Changing an antibody Fv against a DeoR family transcriptional regulator

The target is a DeoR family transcriptional regulator from Methanobrevibacter.

Target sequence, possibly a single domain: MKVIYKKYDLNDRQYKLLEILSQNNENIINKEYRELFGVSRFTAARDLRRLVELNLIQKYEISGKEVIYSIK

Starting Fv, numbered sequentially along each chain: VH: QVQLQQSGTELKKPGASVKISCKATGYDIEDYDIEWIKQRPGHGLEWIGEIDPEEGETNYNENFKGKATFTANTSSNTVYMQLSSLTSEDSAVYYCARFTETGIIDYWGQGTLVTVSA VL: DIVMTQSQKFMSTSVGDRVSVTCKASQNVYKSVAWYQEKPGQSPKTLIYSATNRFSGVPDRFTGSASGTDFTLTITNVQSEDLAEYFCQQTYSSTYTFGGGTKLEIK

In silico complex, binder last:
């Protein structure tokens, strides 16, 4: 696990997501995040948005609800 | 081009209910979330909650649970908020606003004034 | 709930000045903060999202910044049309909360 993630006080879902994306070098969408962690669409959006705001992942917006996320 | 058009001014008595409409033009409401916001004079802005019109999922401010109910009609491209058991504390301007997954309100409705008086 | 405190309820300035509107979060909200402008008789408009990013069409004299839980909207070269009330909002928690607002008067 990269040391720099620990300073952001991320929740367990966010840590696990960063691990998955780093190992697989894949994209994710809100629906897949919900399937992984069993959270609401709004909770998934907030978790992902926070990671984008911290510059740990990047987004590609197709529409307001169609957003693809990938490791930076 | 994108517009959120809200229903007109409501004058109500205590104990009544009101249903405010928010009709979207220029986009499909299934593609964005809608936030509802209350503004009383001298009290600033208060977030009521949000709805995902595609799936009908809602998230309410605890202070408005039992007071506010959101619904959507995707056929008419319209979102609704109903306020029940009105009191003078419910007298306010109410806004709908379009919200993106990435945390941005990009369009606001024009506001709906609700006045509750005996 | 997360409280967003705008300690300055009123501010007065002159055209050409630099002014800063402040907002303090009661806990860490990272960069999940937006700023809105409400001019008299108009609906609010988005100025800043994610604490520092200017929304489309917003003049570059509006700047958002953050230090810990302290958030600042800075307006340089203030114009007469900047007469408005300014609100911060956090969208970090599941209940999005607004600051109490700051009314900017232009002399």

All structures and binding outcomes here are computed, and none has been measured.

1. Q: In the starting design, our first template, VL Thr91 of CDR-L3 hydrogen-bonds through its backbone to target Arg49. Is a mutant with aspartate in place of Thr91 a weaker or stronger partner? A: Far weaker, the prediction says. Aspartate keeps that bond and adds a salt bridge to Arg49, but it also sits near target Glu53. Repulsion between the acids probably outweighs the new attraction.

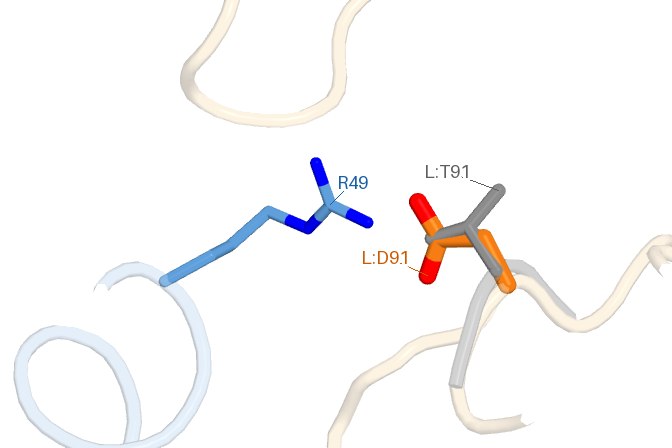
Aspartate (orange) in place of VL Thr91 (gray), with target Arg49 in blue. Throughout, dashed lines are the polar contacts of just the one model drawn; some don't hold up in repeat predictions, and the text doesn't count them.

2. Q: VH Asp52 in CDR-H2 lies against target Arg41 and Phe42 and forms salt bridges with target Arg41 and Lys65. What's the verdict on tyrosine in place of Asp52? A: Unfavourable, with much weaker predicted binding. The mutant cannot be placed reliably on the target. A bulky, neutral ring is presumably a poor substitute for a small acid between positive side chains.

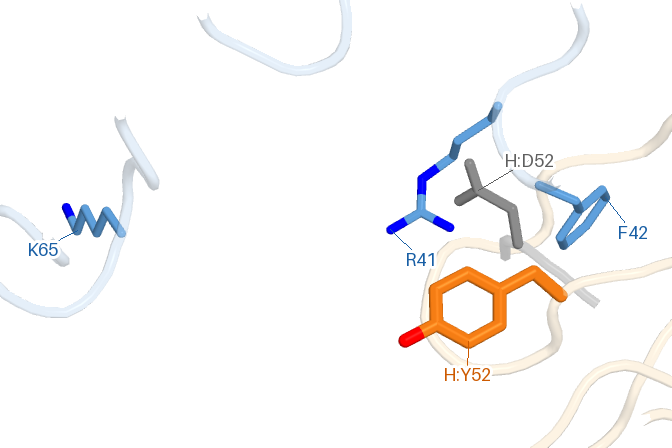
Tyrosine in place of VH Asp52, with target Arg41, Phe42 and Lys65.

3. Q: VH Glu55, also in CDR-H2, only grazes target Arg34. Would you rate tyrosine in place of Glu55 as positive, negative or null for affinity? A: Strongly negative, as modelled. No dependable bound structure emerges, and so slight an original contact does not explain the loss. The acid may contribute longer-range attraction to this arginine-rich surface.

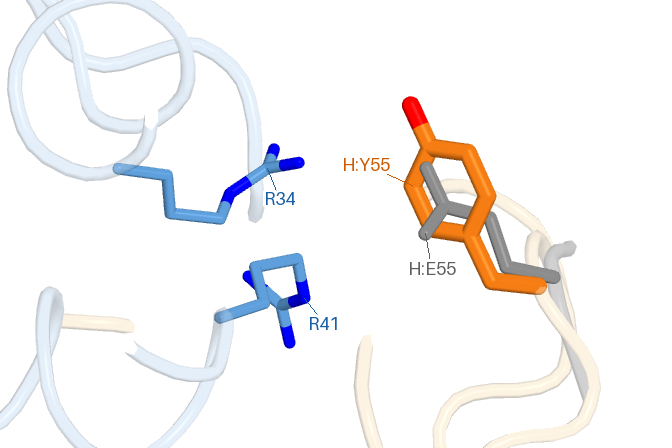
Tyrosine in place of VH Glu55, overlaid on the template's pose, with target Arg34 and Arg41.

4. Q: VL Ser94 in CDR-L3 just brushes target Arg46. Is aspartate in place of Ser94 tolerated without loss of affinity? A: Yes, with predicted affinity about unchanged. Aspartate settles against Arg46 in a salt bridge, and VH Glu101 gains a hydrogen bond to target Asn30. The new charge pair may only repay the cost of shedding water. The template keeps its serine.

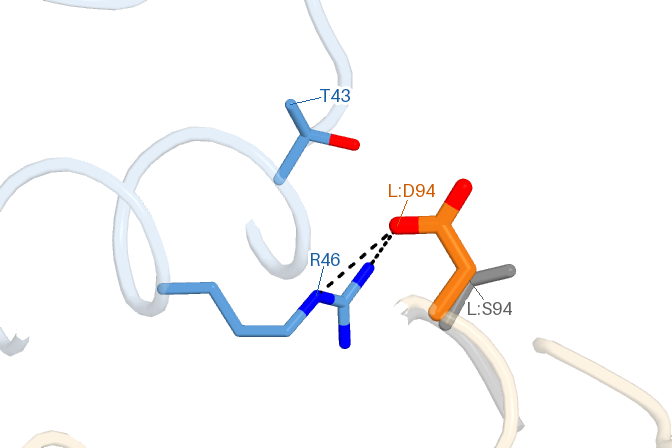
Aspartate in place of VL Ser94, with target Thr43 and Arg46.

5. Q: VH Glu101 in CDR-H3 touches the target's Asn30, Ala45 and Val67, forms a salt bridge with its Arg41, and hydrogen-bonds to its Tyr69 and, backbone to backbone, its Gly64. Does tyrosine in place of Glu101 help, hurt or do neither? A: It hurts predicted binding. Tyrosine keeps the Gly64 bond and meets target Arg41, Ala45 and Lys65, but the salt bridge becomes a hydrogen bond and the Tyr69 bond goes. VH Thr102 also loses its packing against target Glu61, and VL Tyr96 its bond to target Arg46, suggesting that the ring disturbs the wider fit.

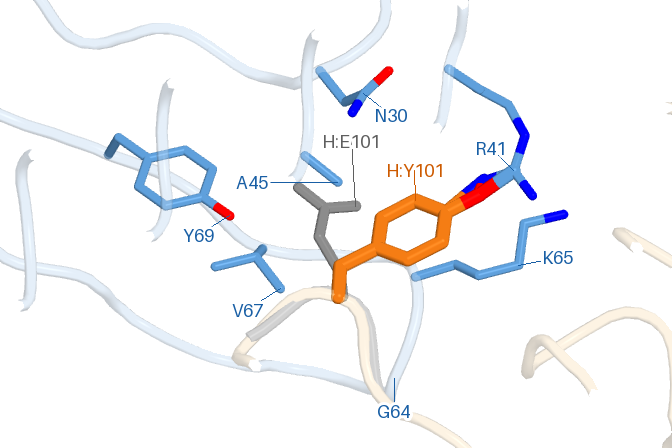
Tyrosine in place of VH Glu101, with target residues including Arg41, Ala45, Lys65 and Tyr69.

6. Q: VL Ser94 still makes only glancing contact with target Arg46. Is binding lower or higher with asparagine in place of Ser94? A: Lower, by prediction. Asparagine finds no lasting contact. VL Tyr96 now leans on Arg46, but VH Thr102 loses its hydrogen bond and packing with target Glu61. Since the similarly sized aspartate is tolerated, its charge may offset a cost that neutral asparagine cannot.

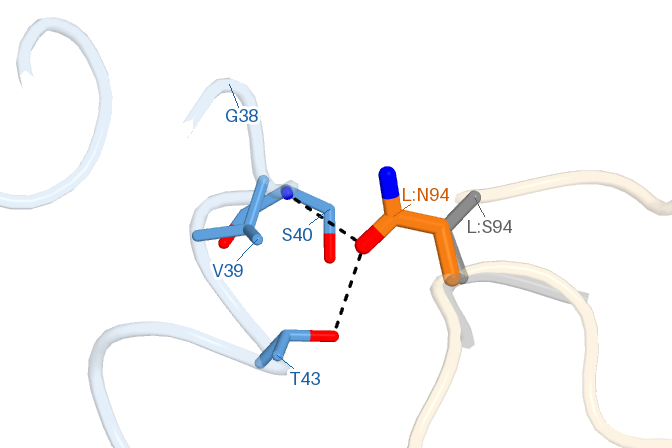
Asparagine in place of VL Ser94, with the template overlaid on the new pose, near target Gly38, Val39, Ser40 and Thr43.

7. Q: VH Ile51 in CDR-H2 scarcely reaches target Phe42. What's the verdict on valine in place of Ile51? A: Neutral, with computed binding about the same. Valine's contact with Phe42 is just as marginal, while VH Glu101 picks up a hydrogen bond to target Asn30. Shortening this branched hydrophobic side chain seems to matter little, and the change is not carried forward.

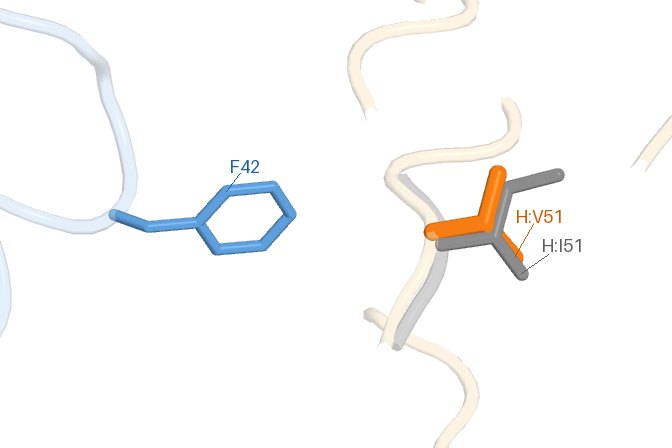
Valine in place of VH Ile51, with target Phe42.

8. Q: VH Glu101 pairs with target Arg41, hydrogen-bonds to target Gly64 and Tyr69, and rests against target Asn30, Ala45 and Val67. Is leucine in place of Glu101 positive, negative or null for affinity? A: Positive in the prediction, and this mutant becomes the template. Leucine gives up those polar bonds and nestles against target Asn30, Arg41 and Lys65. Lys65 trades its bonds to VH Asp52 and the backbones of VH Glu30 and Asp31 for packing and a salt bridge with Asp31, while the Glu30 backbone bonds to Arg41. Leucine plausibly suits the hydrocarbon stems of arginine and lysine, though the rearrangement may also contribute.

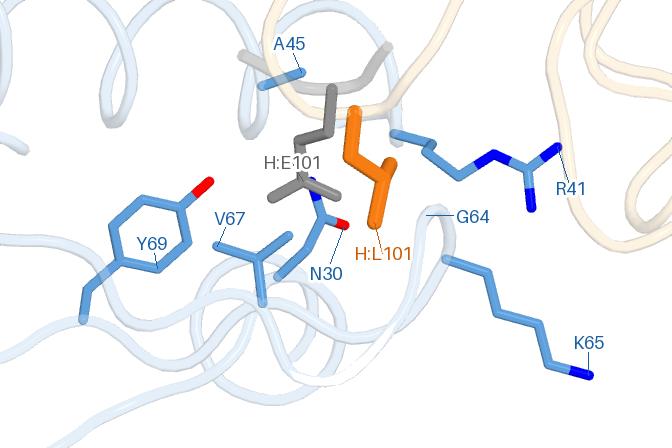
Leucine in place of VH Glu101, with target residues including Asn30, Arg41, Gly64 and Lys65.

9. Q: VH Leu101 now sits among target Asn30, Arg41 and Lys65. Does tryptophan in place of Leu101 make a weaker or stronger partner? A: A much weaker one is expected. Tryptophan lies instead against target Val52, Lys59, Glu61 and Val67, hydrogen-bonding to Glu61 and, through the backbone, to target Gly64. Lys65 loses its salt bridge with VH Asp31 and returns to its earlier partners. The indole is probably too large for leucine's niche.

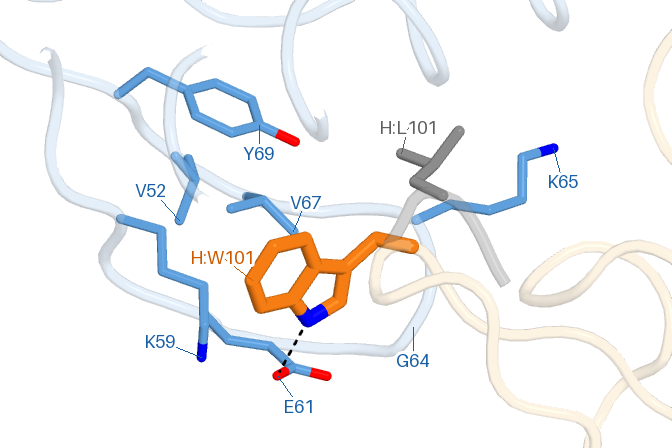
Tryptophan in place of VH Leu101, with target residues including Val52, Lys59, Glu61 and Val67.

10. Q: VH Tyr32 in CDR-H1 rests against target Gly64 and Lys65. What's the verdict on glutamine in place of Tyr32? A: Unfavourable, with a large predicted drop in binding. The modelled complex is too uncertain to show new contacts. A flexible amide likely cannot supply the broad, flat surface that the ring offers this target loop.

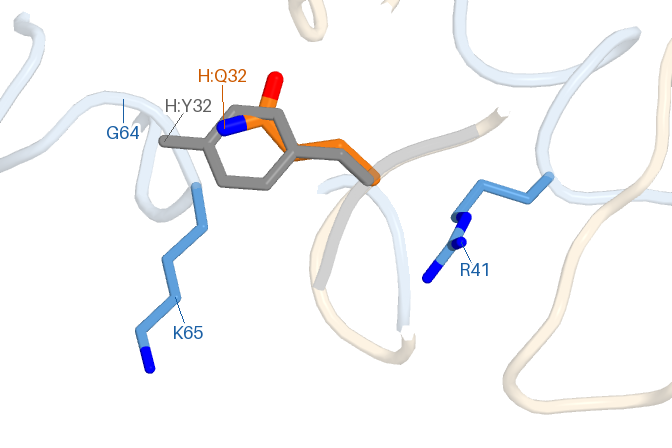
Glutamine in place of VH Tyr32, overlaid on the template's pose, with target Arg41, Gly64 and Lys65.

11. Q: VH Glu50 in CDR-H2 touches target Phe42 and forms a salt bridge with target Arg46. Does serine in place of Glu50 help, hurt or do neither? A: It badly hurts predicted binding, and the Fv finds no well-defined position on the target. Short and uncharged, serine would presumably give up both the reach to Phe42 and the attraction to Arg46.

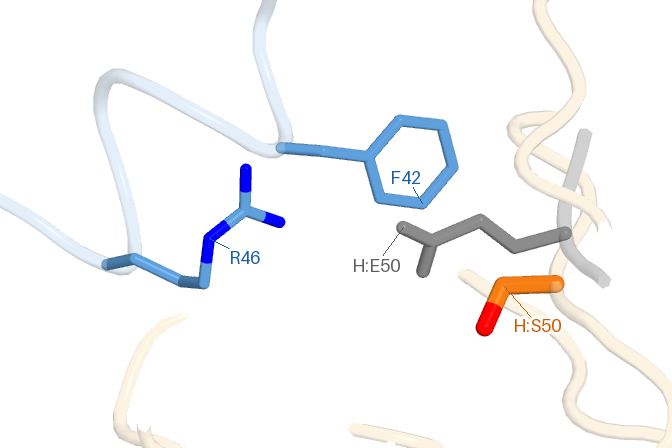
Serine in place of VH Glu50, with target Phe42 and Arg46.

12. Q: VL Tyr92 in CDR-L3 lies along target Arg50. Is binding lower or higher with aspartate in place of Tyr92? A: Far lower, as computed. Aspartate swaps the packing for a salt bridge with Arg50, and across the interface target Lys65 leaves VH Asp31 for VH Glu30, Asp52 and Glu54. Arg50 seems better served by an aromatic surface than by an opposite charge.

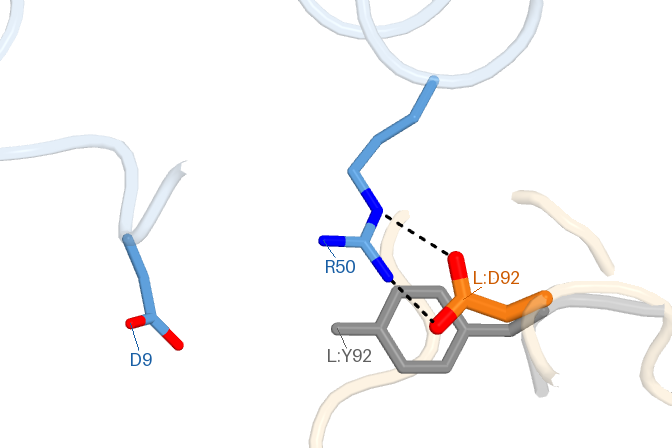
Aspartate in place of VL Tyr92, with target Asp9 and Arg50.

13. Q: VL Ser32 in CDR-L1 hydrogen-bonds to target Glu53. Is the mutant with tyrosine in place of Ser32 a weaker or stronger partner? A: It is predicted to be far weaker, and its placement on the target is unresolved. Both residues carry a hydroxyl, but tyrosine holds it much farther out, so the ring probably crowds a spot where serine fits.

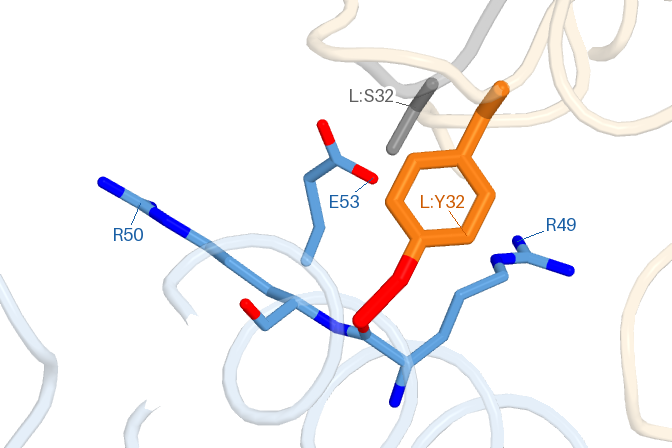
Tyrosine in place of VL Ser32, with target Arg49, Arg50 and Glu53.

14. Q: In the current template, VL Tyr30 of CDR-L1 leans on target Leu54. What's the verdict on asparagine in place of Tyr30? A: Favourable: predicted binding improves, and the change joins VH Leu101 in the template. Asparagine sits against target Glu53 instead, while VH Glu57 loses touch with target Ser40. A smaller polar residue may fit better beside this helix, though the contacts explain the gain only in part.

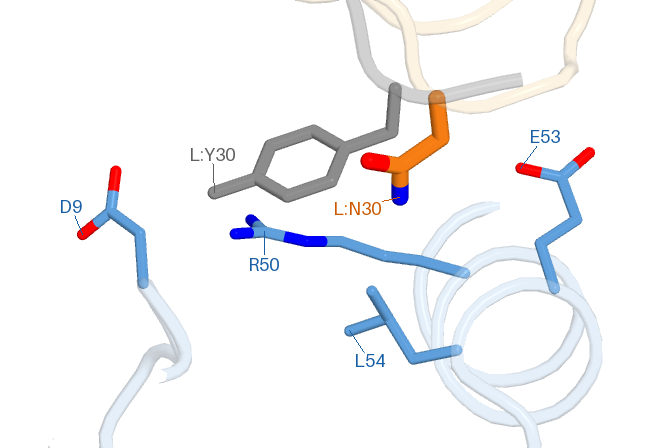
Asparagine in place of VL Tyr30, with target Asp9, Arg50, Glu53 and Leu54.

15. Q: VL Tyr96 in CDR-L3 hydrogen-bonds to target Arg46. Would you rate aspartate in place of Tyr96 as positive, negative or null for affinity? A: Strongly negative, by prediction. Aspartate makes no consistent contact, and target Glu53 loses both its packing with VL Asn30 and its bond to the VL Ser32 backbone. Despite its complementary charge, aspartate is likely too short to reach Arg46 from here.

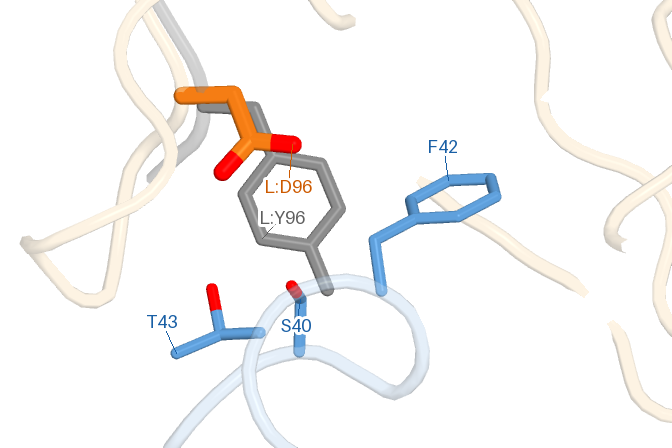
Aspartate in place of VL Tyr96, with the template overlaid on the new pose, near target Ser40, Phe42 and Thr43.

16. Q: VH Leu101 touches target Asn30, Arg41 and Lys65, and in this template it also shares a backbone hydrogen bond with target Gly64. Is glutamate in place of Leu101 tolerated without loss of affinity? A: No, predicted affinity falls. Glutamate regains its Arg41 salt bridge and its bond to target Tyr69, and adds a backbone bond to target Arg49, but Lys65 loses its salt bridge with VH Asp31. The reversal suggests that leucine's packing, with the arrangement around it, is worth more than these polar bonds.

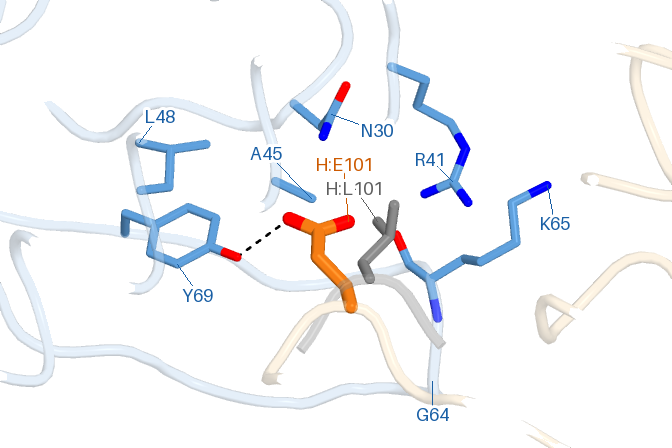
Glutamate in place of VH Leu101, with target residues including Asn30, Arg41, Lys65 and Tyr69.

17. Q: VH Gly103 in CDR-H3 only skims target Arg49. Does alanine in place of Gly103 help, hurt or do neither? A: It greatly hurts modelled binding. Alanine makes faint contact with target Ala45 and Arg49. VL Ser50 engages target Glu53 as VL Asn30 lets go, while VH Tyr32 and Thr102 lose their packing with target Lys65 and Val67, respectively. The loop may need glycine's small size or backbone freedom to seat properly.

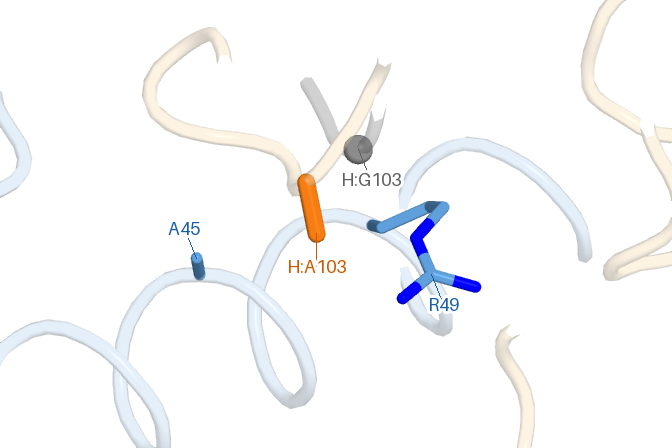
Alanine in place of VH Gly103, with target Ala45 and Arg49.

18. Q: VH Glu57 in CDR-H2 flanks target Phe42. Is binding lower or higher with tryptophan in place of Glu57? A: Much lower, the prediction says, and no trustworthy bound structure results. Other VH residues already surround Phe42, so an indole may have no room, and losing a negative charge may add to the cost.

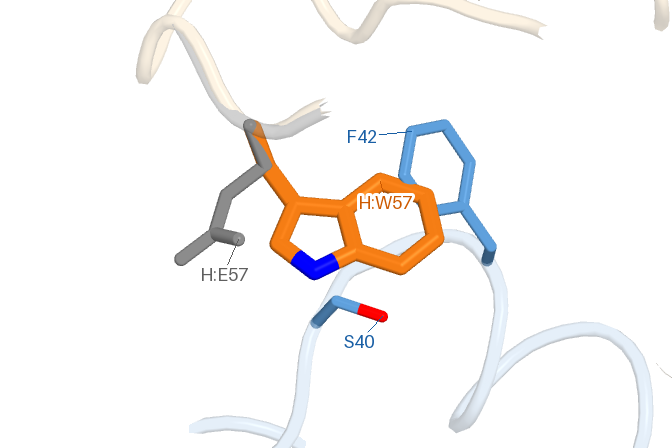
Tryptophan in place of VH Glu57, overlaid on the template's pose, with target Ser40 and Phe42.

The best design overall is mutant 14, with leucine in place of VH Glu101 and asparagine in place of VL Tyr30. It is predicted to bind far better than the starting design, and its interface is modelled with confidence.

Its sequence: VH: QVQLQQSGTELKKPGASVKISCKATGYDIEDYDIEWIKQRPGHGLEWIGEIDPEEGETNYNENFKGKATFTANTSSNTVYMQLSSLTSEDSAVYYCARFTLTGIIDYWGQGTLVTVSA VL: DIVMTQSQKFMSTSVGDRVSVTCKASQNVNKSVAWYQEKPGQSPKTLIYSATNRFSGVPDRFTGSASGTDFTLTITNVQSEDLAEYFCQQTYSSTYTFGGGTKLEIK

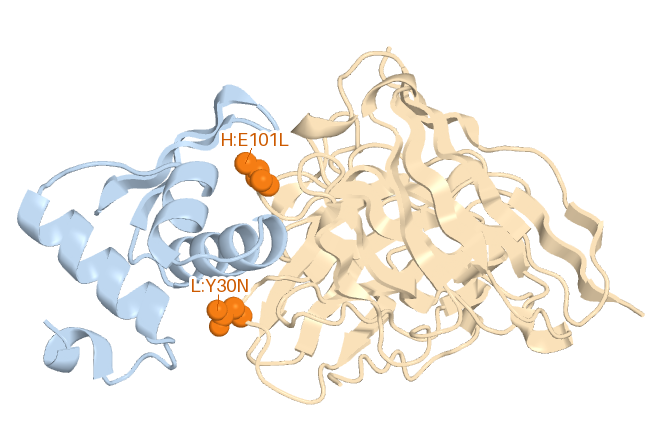
The whole final complex, with the target in pale blue, the binder in pale orange and the changed side chains as orange spheres.

The predictions favour an acidic VH surface facing target Arg41, Arg46 and Lys65. VH Asp33, Asp52 and Glu54 pair with Arg41, VH Glu50 with Arg46, and VH Asp31 with Lys65, while VH Asp33, Glu50, Asp52, Glu57 and Asn59 enclose target Phe42. At VH 101, the medium-sized, aliphatic leucine does better than glutamate or either aromatic residue tried. Beside it, VH Thr102 hydrogen-bonds to target Glu61, and VH 103 is best left as glycine.

Tyrosine is favoured at VH 32, against target Gly64 and Lys65, and at VL 92 and 96, where it meets target Arg50 and Arg46. Near target Glu53, the preference is for small, uncharged polar side chains: VL Asn30, Ser32 and Thr91.

The predictions argue against removing the CDR-H2 acids, putting large rings at VH 101 or VL 32, and placing an acid near target Glu53. They also caution against adding aspartate simply because a target arginine is close, since the new salt bridges from VL 91, 92 and 94 leave predicted binding unchanged at best.